# Shaping a nanobody against a Haloferacales winged helix-turn-helix domain

This site poses a problem of mixed chemistry. A small hydrophobic patch, made of a proline, a leucine and a phenylalanine, lies between an aspartate and a pair of arginines. A binder has to cover the patch while offering polar partners to charges of both signs. The target is a winged helix-turn-helix domain from Haloferacales, possibly one part of a larger protein, and the binder is a 112-residue nanobody. Every structure and outcome described here is computed, and none is measured.

Target sequence: MYNPTNRSLGPLSGDAYEILLTAIEPSEGIAPEKALGNLREEGFSDGDAEFAIERLLLRGYLYEVDGELFITERAGSSSE

Starting nanobody: EVQLVESGGGLVQAGGSLRLSCVASGITVEDNVLAWYRQPPGNERDWVATITPDNIYYADSVKGRFTVSRDNAKNTLYLQMNSLEPEDTATYYCWDENNEIWGQGTLVTVSS

Computed backbone of the complex, before any changes:
């Protein structure tokens, strides 16, 4: 289980982020339903997956363009 | 505003049990993603367990020994700790992922 040492992320969102990093290639978009599917394959309920993706969007780890989700490619953690 | 107040820590012998409480205000424990962390003396905070509206997750080091539950009527999150070991000695914190708020912590000391 992940330690949420990703600053700004809790344990649920941190786990989701690590899963999506393996599922989404940099610079590729993914449909939200496919992202949810990836999380469900790893044991997330629908509610947990939706919460996690929402947190990742709010904290800037993901961004959305034309209905697709992308991983933010900067030095992607915020210092706190 | 949002507050989390832990209690129930203390001194307990190895093999013993202890129940921690986290009383919340400003949020509803049933609707939020909440977690227990612990910080051993001189070390970083380590994740212990997470409870969401749907699920409960545990760190491998506590699985089978610790149980998270909540009492929605009292707006309280619990951590039942059984089969305690000296390595469980730490300050235990409640944390709300939705608002990123920590409690003040409660100290658990497990003596051998």
């Amino acid at each position: 289980m992940y330690n949420p040492t990703n600053r700004s992320l809790g344990p649920l969102s941190g786990d989701a982020y690590e899963i999506l990093l393996t599922a989404i290639e940099p610079s590729e978009g993914i449909a939200p339903e496919k992202a949810l599917g990836n999380l469900r394959e790893e044991g997330f309920s629908d509610g947990d997956a939706e919460f996690a993706i929402e947190r990742l969007l709010l904290r800037g780890y993901l961004y959305e363009v034309d209905g697709e989700l992308f991983i933010t490619e900067r030095a992607g953690s915020s210092s706190e | 505003e949002v507050q989390l107040v832990e209690s129930g820590g203390g001194l307990v012998q190895a093999g013993g049990s202890l129940r921690l409480s986290c009383v919340a205000s400003g949020i509803t424990v049933e609707d939020n993603v909440l977690a227990w962390y612990r910080q051993p003396p001189g070390n970083e905070r380590d994740w212990v367990a997470t409870i969401t509206p749907d699920n409960i997750y545990y760190a491998d080091s506590v699985k089978g020994r610790f149980t998270v539950s909540r009492d929605n009527a009292k707006n309280t999150l619990y951590l039942q700790m059984n089969s305690l070991e000296p390595e469980d000695t730490a300050t235990y914190y409640c944390w709300d992922e939705n608002n990123e708020i920590w409690g003040q912590g409660t100290l658990v000391t497990v003596s051998s």

Residues are numbered sequentially along each chain, without an antibody numbering scheme. All swaps are in the binder. In the starting model, the target's P11, L12 and F51 form the patch, its D48 faces CDR2, and its R55 and R59 face CDR3. Each variant is built on, and compared with, the best design so far.

## 1. D54S+Y57F+E97Y

In CDR2, D54 hydrogen-bonds to target S45, while Y57 lies against target L12 and bonds to target D48. In CDR3, E97 touches the target's G10 and F51 and bonds to its L12 backbone and S13. The predicted verdict on these swaps is strongly destabilizing for binding. No reliable pose emerges. Phenylalanine lacks the hydroxyl and tyrosine lacks the carboxylate, so several hydrogen bonds are probably lost together.

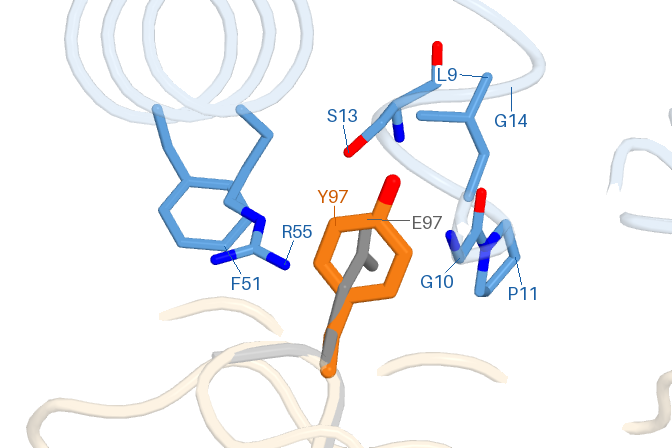
E97Y near target G10, S13 and F51, overlaid on the earlier pose, with the old side chain gray, the new one orange and target residues blue. Only one of the repeated predictions is pictured each time, with dashes for its possible hydrogen bonds; some don't hold up in repeat predictions, and the text doesn't count them.

## 2. T52R+E97L+N98V

T52 in CDR2 contacts target L12 and bonds to target D48. E97 bonds to target S13, and its neighbour N98 rests on target F51, with a backbone hydrogen bond to target R55. With these swaps, the nanobody is predicted to end up a much weaker binder. The model cannot place it with confidence. Leucine cannot reproduce the glutamate's hydrogen bonds, and arginine, although complementary to aspartate in charge, may be too long for position 52.

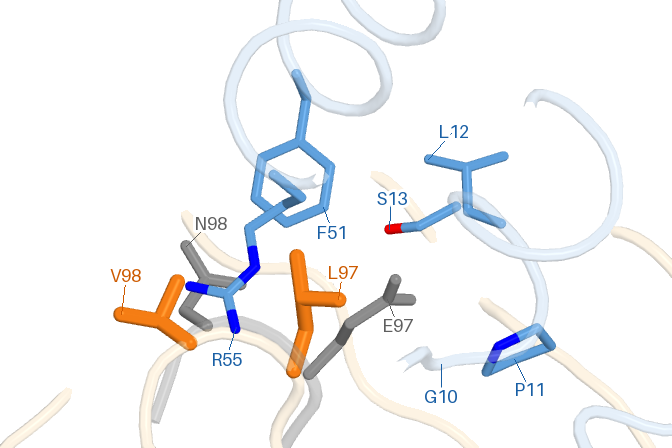
E97L+N98V near target S13, F51 and R55, overlaid on the earlier pose.

## 3. A35P+T52I+D54G

A35 in CDR1 touches target P11, while T52 and D54 bond to the target's D48 and S45, respectively. Predicted binding suffers severely, and the binder's position becomes uncertain. Two polar contacts are removed, and proline may distort the strand that carries it. Any of these could be responsible.

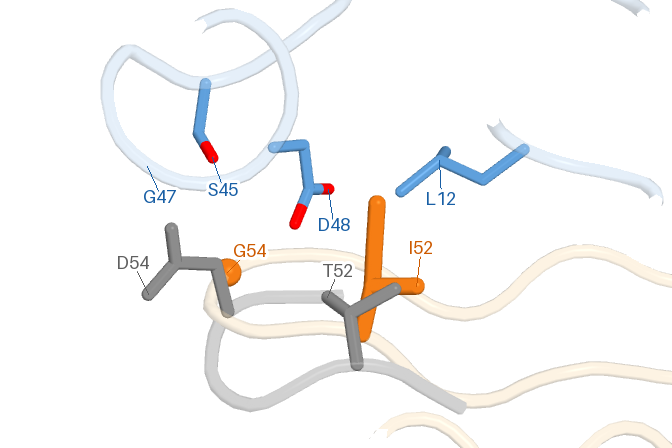
T52I+D54G near target S45 and D48, overlaid on the earlier pose.

## 4. E97D+N98Y

E97 reaches the target's L12 backbone and S13, and N98 sits against target F51. In the computed comparison, this variant falls far short of the best design so far. It has no dependable pose. Aspartate keeps the charge but is one methylene shorter and may fail to reach the same partners, while tyrosine may crowd the target's phenylalanine.

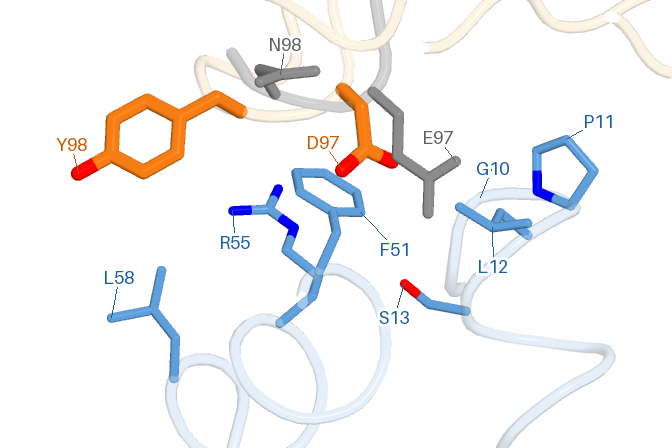
E97D+N98Y beside target S13, F51 and R55.

## 5. N55S

N55 in CDR2 hydrogen-bonds to target D48. Checked computationally, the swap looks like an upgrade, and it is carried forward. S55 keeps that bond, and the binder's D54 gains one to the backbone of target G47. The smaller donor plausibly lets the loop settle more snugly at the start of the target's helix.

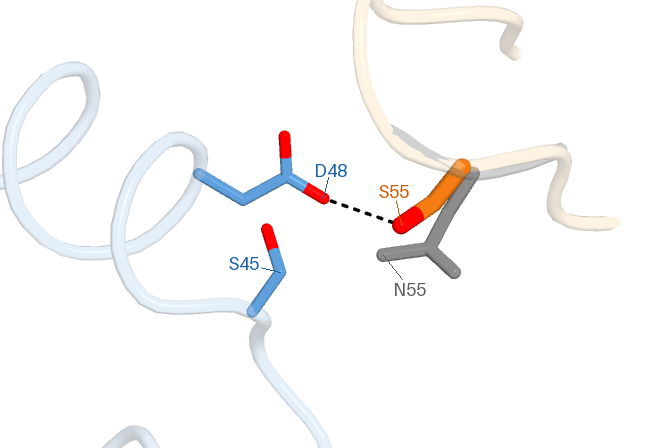
N55S beside target S45 and D48.

## 6. T50V+T52E+E100G

T50 in CDR2 only grazes target P11, T52 bonds to target D48, and E100 in CDR3 forms salt bridges with the target's R55 and R59. The set is predicted to be highly destabilizing for binding, and no trustworthy complex results. Electrostatics offers two likely reasons: one carboxylate arrives beside the target's aspartate, and another is withdrawn from its arginines.

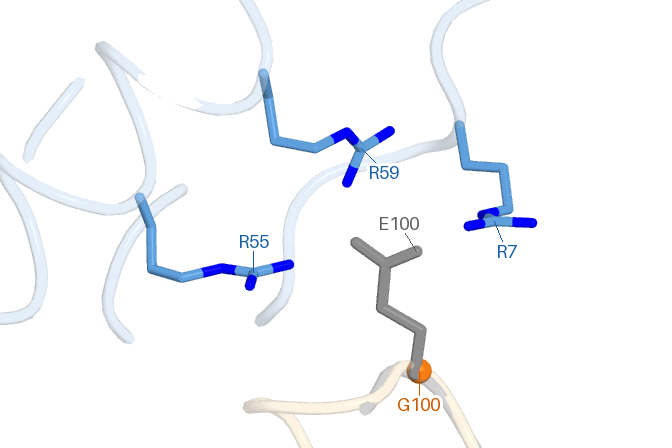
E100G near target R55 and R59, overlaid on the earlier pose.

## 7. T52I+N98L

T52 both touches and bonds to target D48, while N98 contacts the target's F51 and R55. Swapping in two aliphatic residues gives a far weaker predicted binder, with no settled pose. Isoleucine is branched like threonine but has no hydroxyl, so it may leave the target's carboxylate partly buried and short of a partner. The leucine's share cannot be separated.

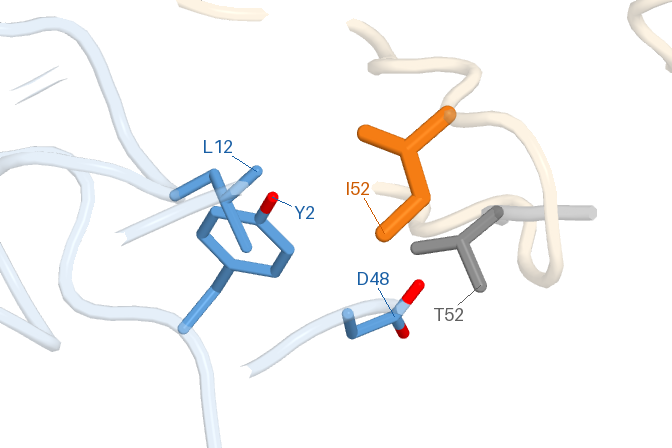
T52I beside target L12 and D48.

## 8. T52S+E97D

T52 bonds to target D48, and E97 lies against the target's G10, L12 and F51 while bonding to its L12 backbone and S13. Modelled binding suffers greatly, and the docking is unreliable. Both swaps are conservative, but serine keeps its hydroxyl at the same distance from the backbone, whereas aspartate pulls its carboxylate back. Lost reach at position 97 is the likelier cause, as it may be in variant 4.

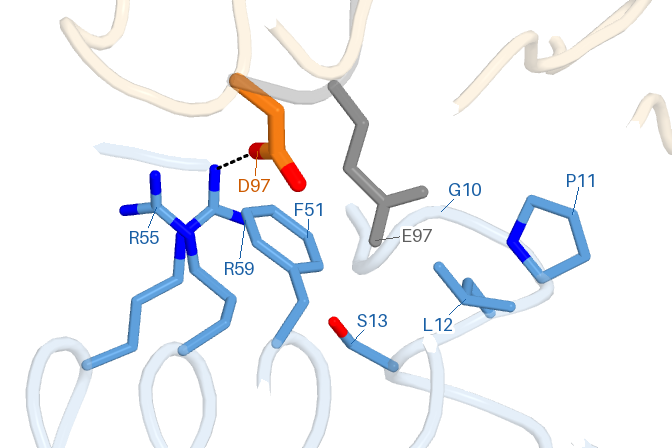
E97D beside target L12, S13 and F51.

## 9. V33S+Y57D

V33 in CDR1 contacts the target's L12 and F51, while Y57 covers target L12 and bonds to target D48. This pair is predicted to underperform the best design so far by a wide margin. No convincing pose is found. Both swaps take hydrophobic cover from the patch, and the new aspartate may also repel target D48.

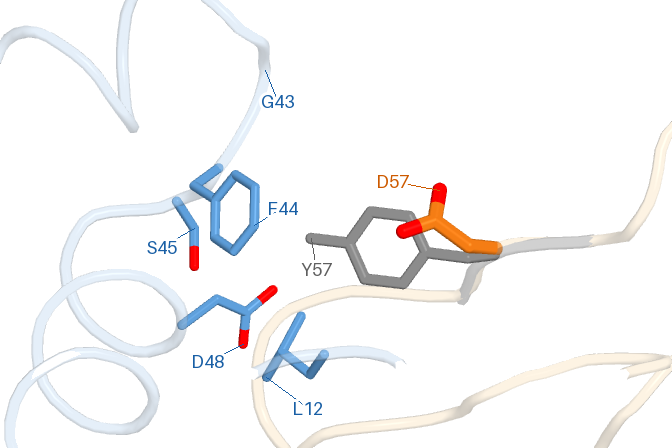
Y57D near target L12 and D48, overlaid on the earlier pose.

## 10. N98D

N98 rests on target F51, and its backbone bonds to target R55. In the calculation, the swap looks like a downgrade, and the pose becomes uncertain. The contacts do not readily explain this, since the shape hardly changes and a nearby arginine might welcome an acid. One possibility is that a charge is costly to desolvate against the phenylalanine ring.

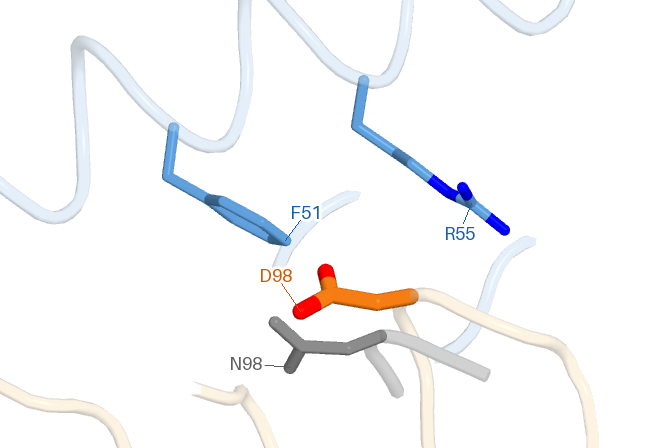
N98D beside target F51 and R55.

## 11. V33Y+T52S+Y57L

V33 touches the target's L12 and F51, T52 bonds to target D48, and Y57 contacts both L12 and D48 of the target. The predicted verdict is stabilizing for binding, and all three swaps are carried forward.

Y33 keeps the valine's contacts, lies against target D48, and hydrogen-bonds to both that residue and the backbone of target G47. S52 retains its bond to target D48, while L57 keeps only the contact with target L12. The binder's E97 gains contact with target R55 and a bond to the target's G10 backbone. In exchange, the binder's Y37 and W95 lose touch with target P11, and its D54 loses the bond to target G47.

The tyrosine appears to have moved to a position where both ring and hydroxyl are useful, although no swap is isolated. The tolerance of S52 here also supports blaming E97D in variant 8.

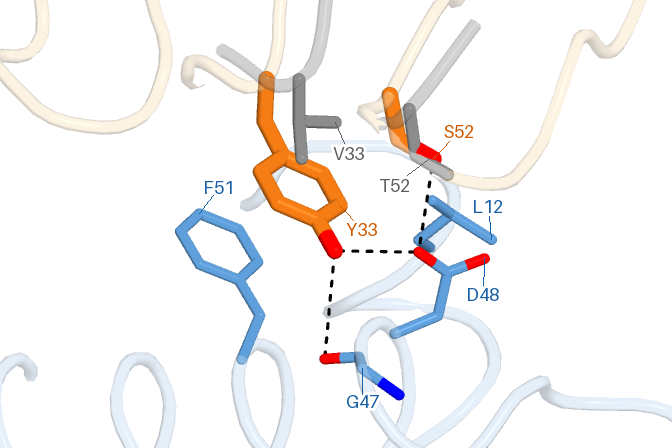
V33Y+T52S beside target L12, G47, D48 and F51.

## 12. N32H+T50Y

N32 in CDR1 has no persistent target contact, and T50 only brushes the target's P11 and L12. With these swaps, the nanobody ends up a stronger predicted binder, and both are kept. Y50 now lies against P11 and L12 of the target, whereas H32 still makes no lasting contact. The binder's E97 gives up its bond to target G10 and a salt bridge with target R55. The ring probably fills space that threonine leaves open, though an indirect effect of histidine cannot be excluded.

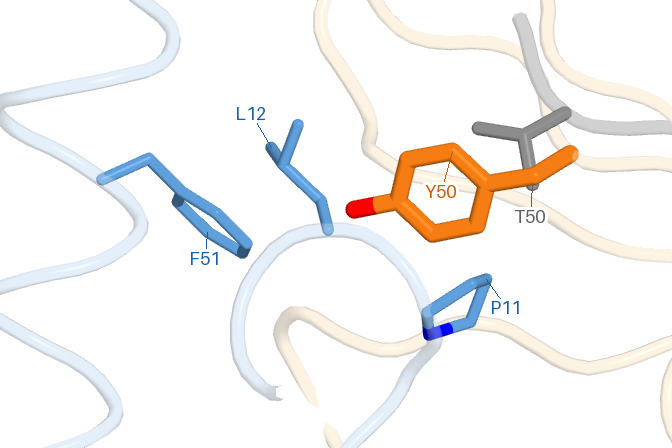
T50Y beside target P11, L12 and F51.

## 13. Y33V+Y50T+S55N

These swaps restore three starting residues. Y33 spans the target's L12, G47, D48 and F51, Y50 covers its P11 and L12, and S55 bonds to its D48. Predicted binding suffers badly. V33 retains only the hydrophobic contacts with target L12 and F51, while T50 and N55 merely skim target P11 and D48, respectively. Since H32, S52 and L57 remain, the three replaced residues appear to matter greatly as a group.

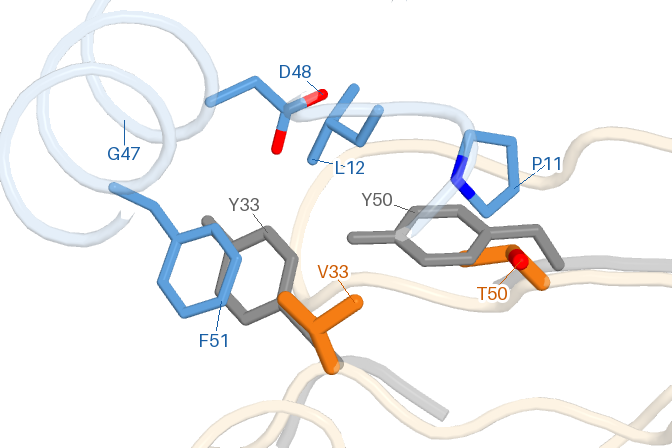
Y33V+Y50T beside target P11, L12, G47, D48 and F51.

## 14. D54N+E97G+N98D

D54 bonds to target S45 but sits close to the like charge of target D48. E97 bonds to target S13, and both E97 and N98 contact the target's F51 and R55. The variant is computed to trail the best design so far by a long way, without a credible pose. Any relief of repulsion by asparagine is probably outweighed by the missing side chain at 97 and by N98D, which is already unfavorable alone.

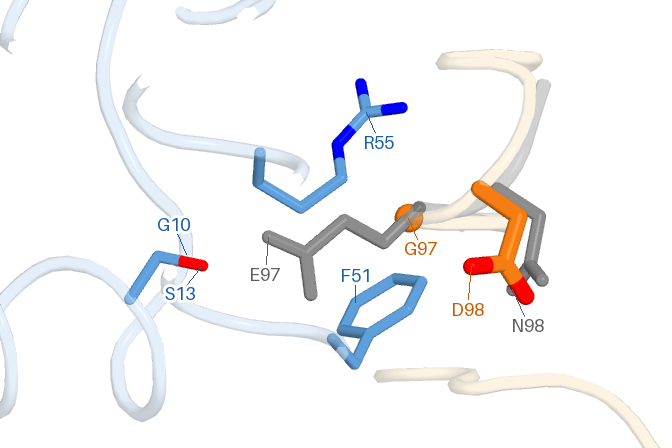
E97G+N98D near target S13, F51 and R55, overlaid on the earlier pose.

## 15. Y50W+S52R+S55R

Y50 covers the target's P11 and L12, and both serines bond to target D48. In the model, this set looks like a major downgrade. The binder adopts a different pose, with W50 against the target's F51, R55 and L58. Both new arginines pair with target E54, and the one at position 55 also reaches target E50. The larger side chains probably do not fit the original arrangement, and the new salt bridges do not compensate.

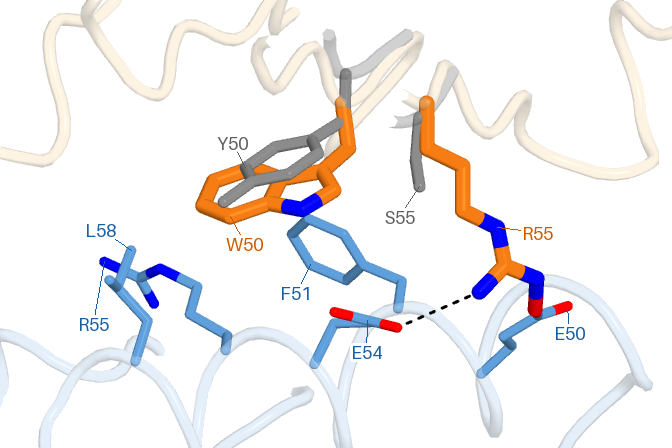
Y50W+S55R near target E50, F51, E54 and L58, with the old binder overlaid on the new pose.

## 16. Y33G+S55V+E97S

Y33 covers the patch and bonds to the target's G47 and D48, S55 bonds to target D48, and E97 bonds to target S13. The swaps are predicted to be strongly destabilizing for binding. The pose changes: G33 has no stable contact, V55 only grazes the target's L12 and D48, and S97 now touches target G47 and bonds to its backbone. Stripping polar anchors from all three loops likely removes what holds the binder in register.

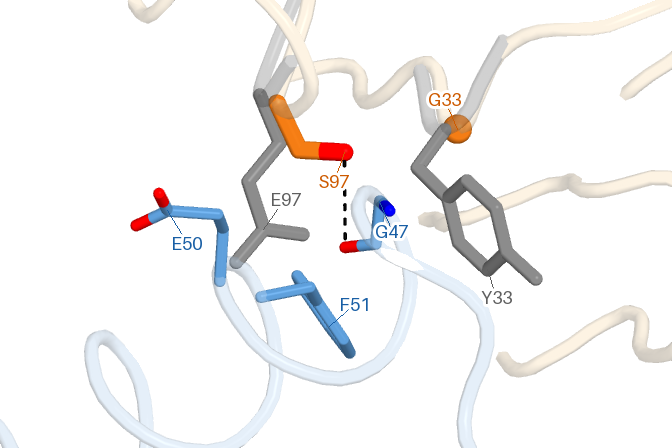
E97S+Y33G near target G47, E50 and F51, with the old binder overlaid on the new pose.

## 17. Y33E+S55R

Y33 and S55 both bond to target D48, and the tyrosine also lies on the target's L12 and F51. Swapping in two charged residues yields a much weaker predicted binder, whose placement is uncertain. Glutamate would put an acid against both the patch and the aspartate, and arginine may be too bulky for the serine's place.

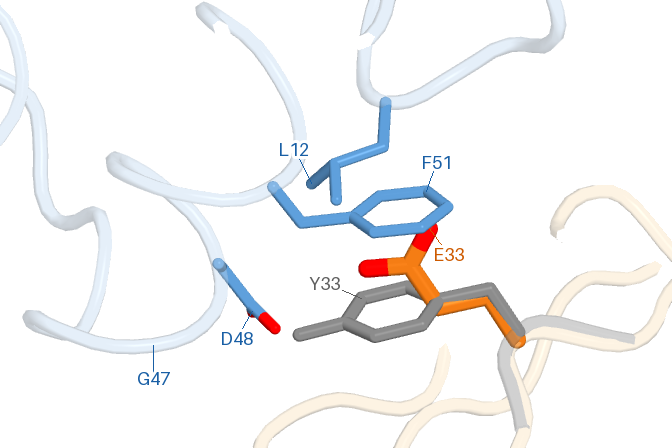
Y33E near target L12, D48 and F51, overlaid on the earlier pose.

## 18. Y50H+N98T

Y50 lies against the target's P11 and L12, while N98 touches target F51 and bonds through its backbone to target R55. Computed binding suffers heavily. H50 still touches both target residues, and T98 keeps the backbone bond but loses the contact with target F51. That loss and a smaller, more polar ring at 50 may both weaken the cover over the patch, although the contacts only partly explain so large a drop.

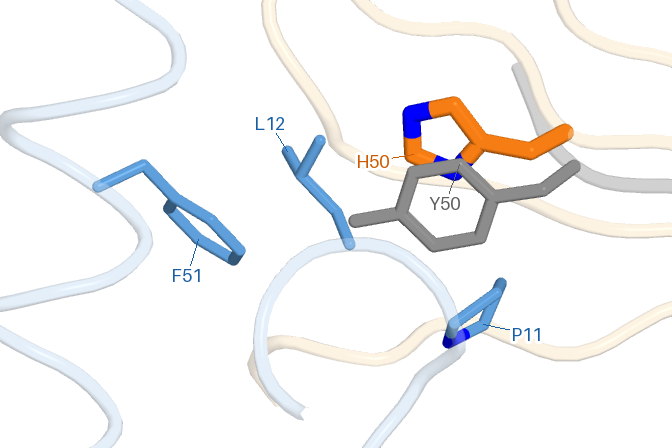
Y50H beside target P11, L12 and F51.

## 19. Y50H+D54K+L57E

Y50 and L57 both cover the target's P11 and L12, and D54 bonds to target S45. This set is predicted to fall far below the best design so far. No reliable pose is obtained. Lysine might attract target D48, but it probably forfeits the bond to S45, and the other swaps place polar groups on a hydrophobic surface.

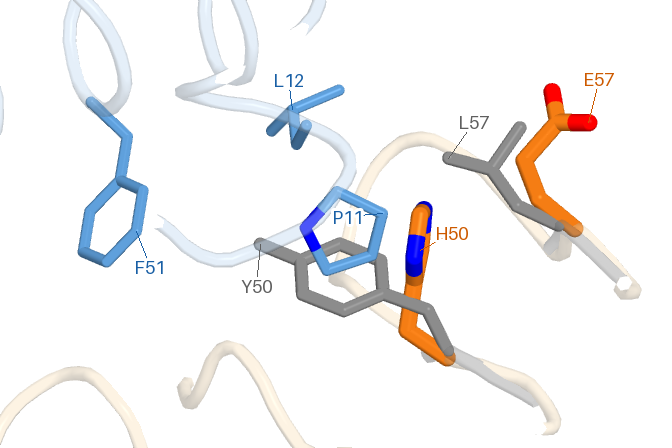
Y50H+L57E near target P11, L12 and F51, overlaid on the earlier pose.

## The resulting design and what the target wants

The overall best is variant 12, which carries N32H+V33Y+T50Y+T52S+N55S+Y57L. It is predicted to bind far better than the starting nanobody, and its interface is modelled with confidence.

Final nanobody: EVQLVESGGGLVQAGGSLRLSCVASGITVEDHYLAWYRQPPGNERDWVAYISPDSILYADSVKGRFTVSRDNAKNTLYLQMNSLEPEDTATYYCWDENNEIWGQGTLVTVSS

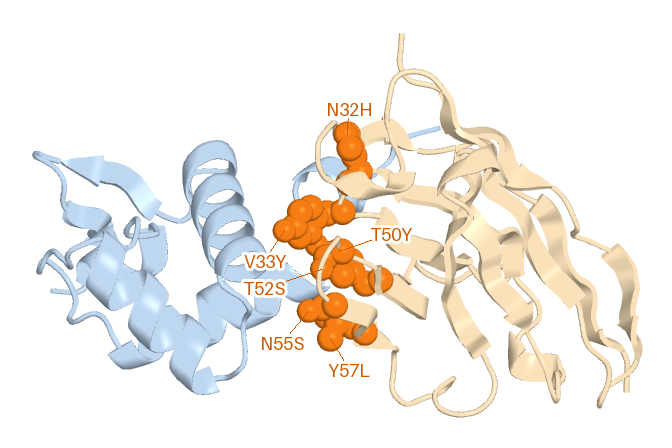
The whole final complex, with the target pale blue, the binder pale orange and side chains that differ from the start as orange spheres.

The predictions favor broad hydrophobic cover of the target's P11, L12 and F51, supplied by the binder's Y33, Y50 and L57, with framework W47 on target P11 and W95 on target G10. Around target D48, they favor neutral hydroxyl donors: compact serines at binder positions 52 and 55, and tyrosine at 33. The binder's D54 holds target S45 despite the nearby like charge.

In CDR3, the predictions favor keeping E97 for its reach to target S13, neutral N98 against target F51, and E100 opposite the target's R55 and R59. Every variant that alters one of these fares worse, though only N98D is tested alone.

The models argue against charged or small polar replacements over the patch, added acids near target D48, arginines in place of the CDR2 serines, and a shorter side chain at 97. Because most swaps come in groups, these remain inferences, but together they suggest that a side chain must fit its place before a complementary charge can help.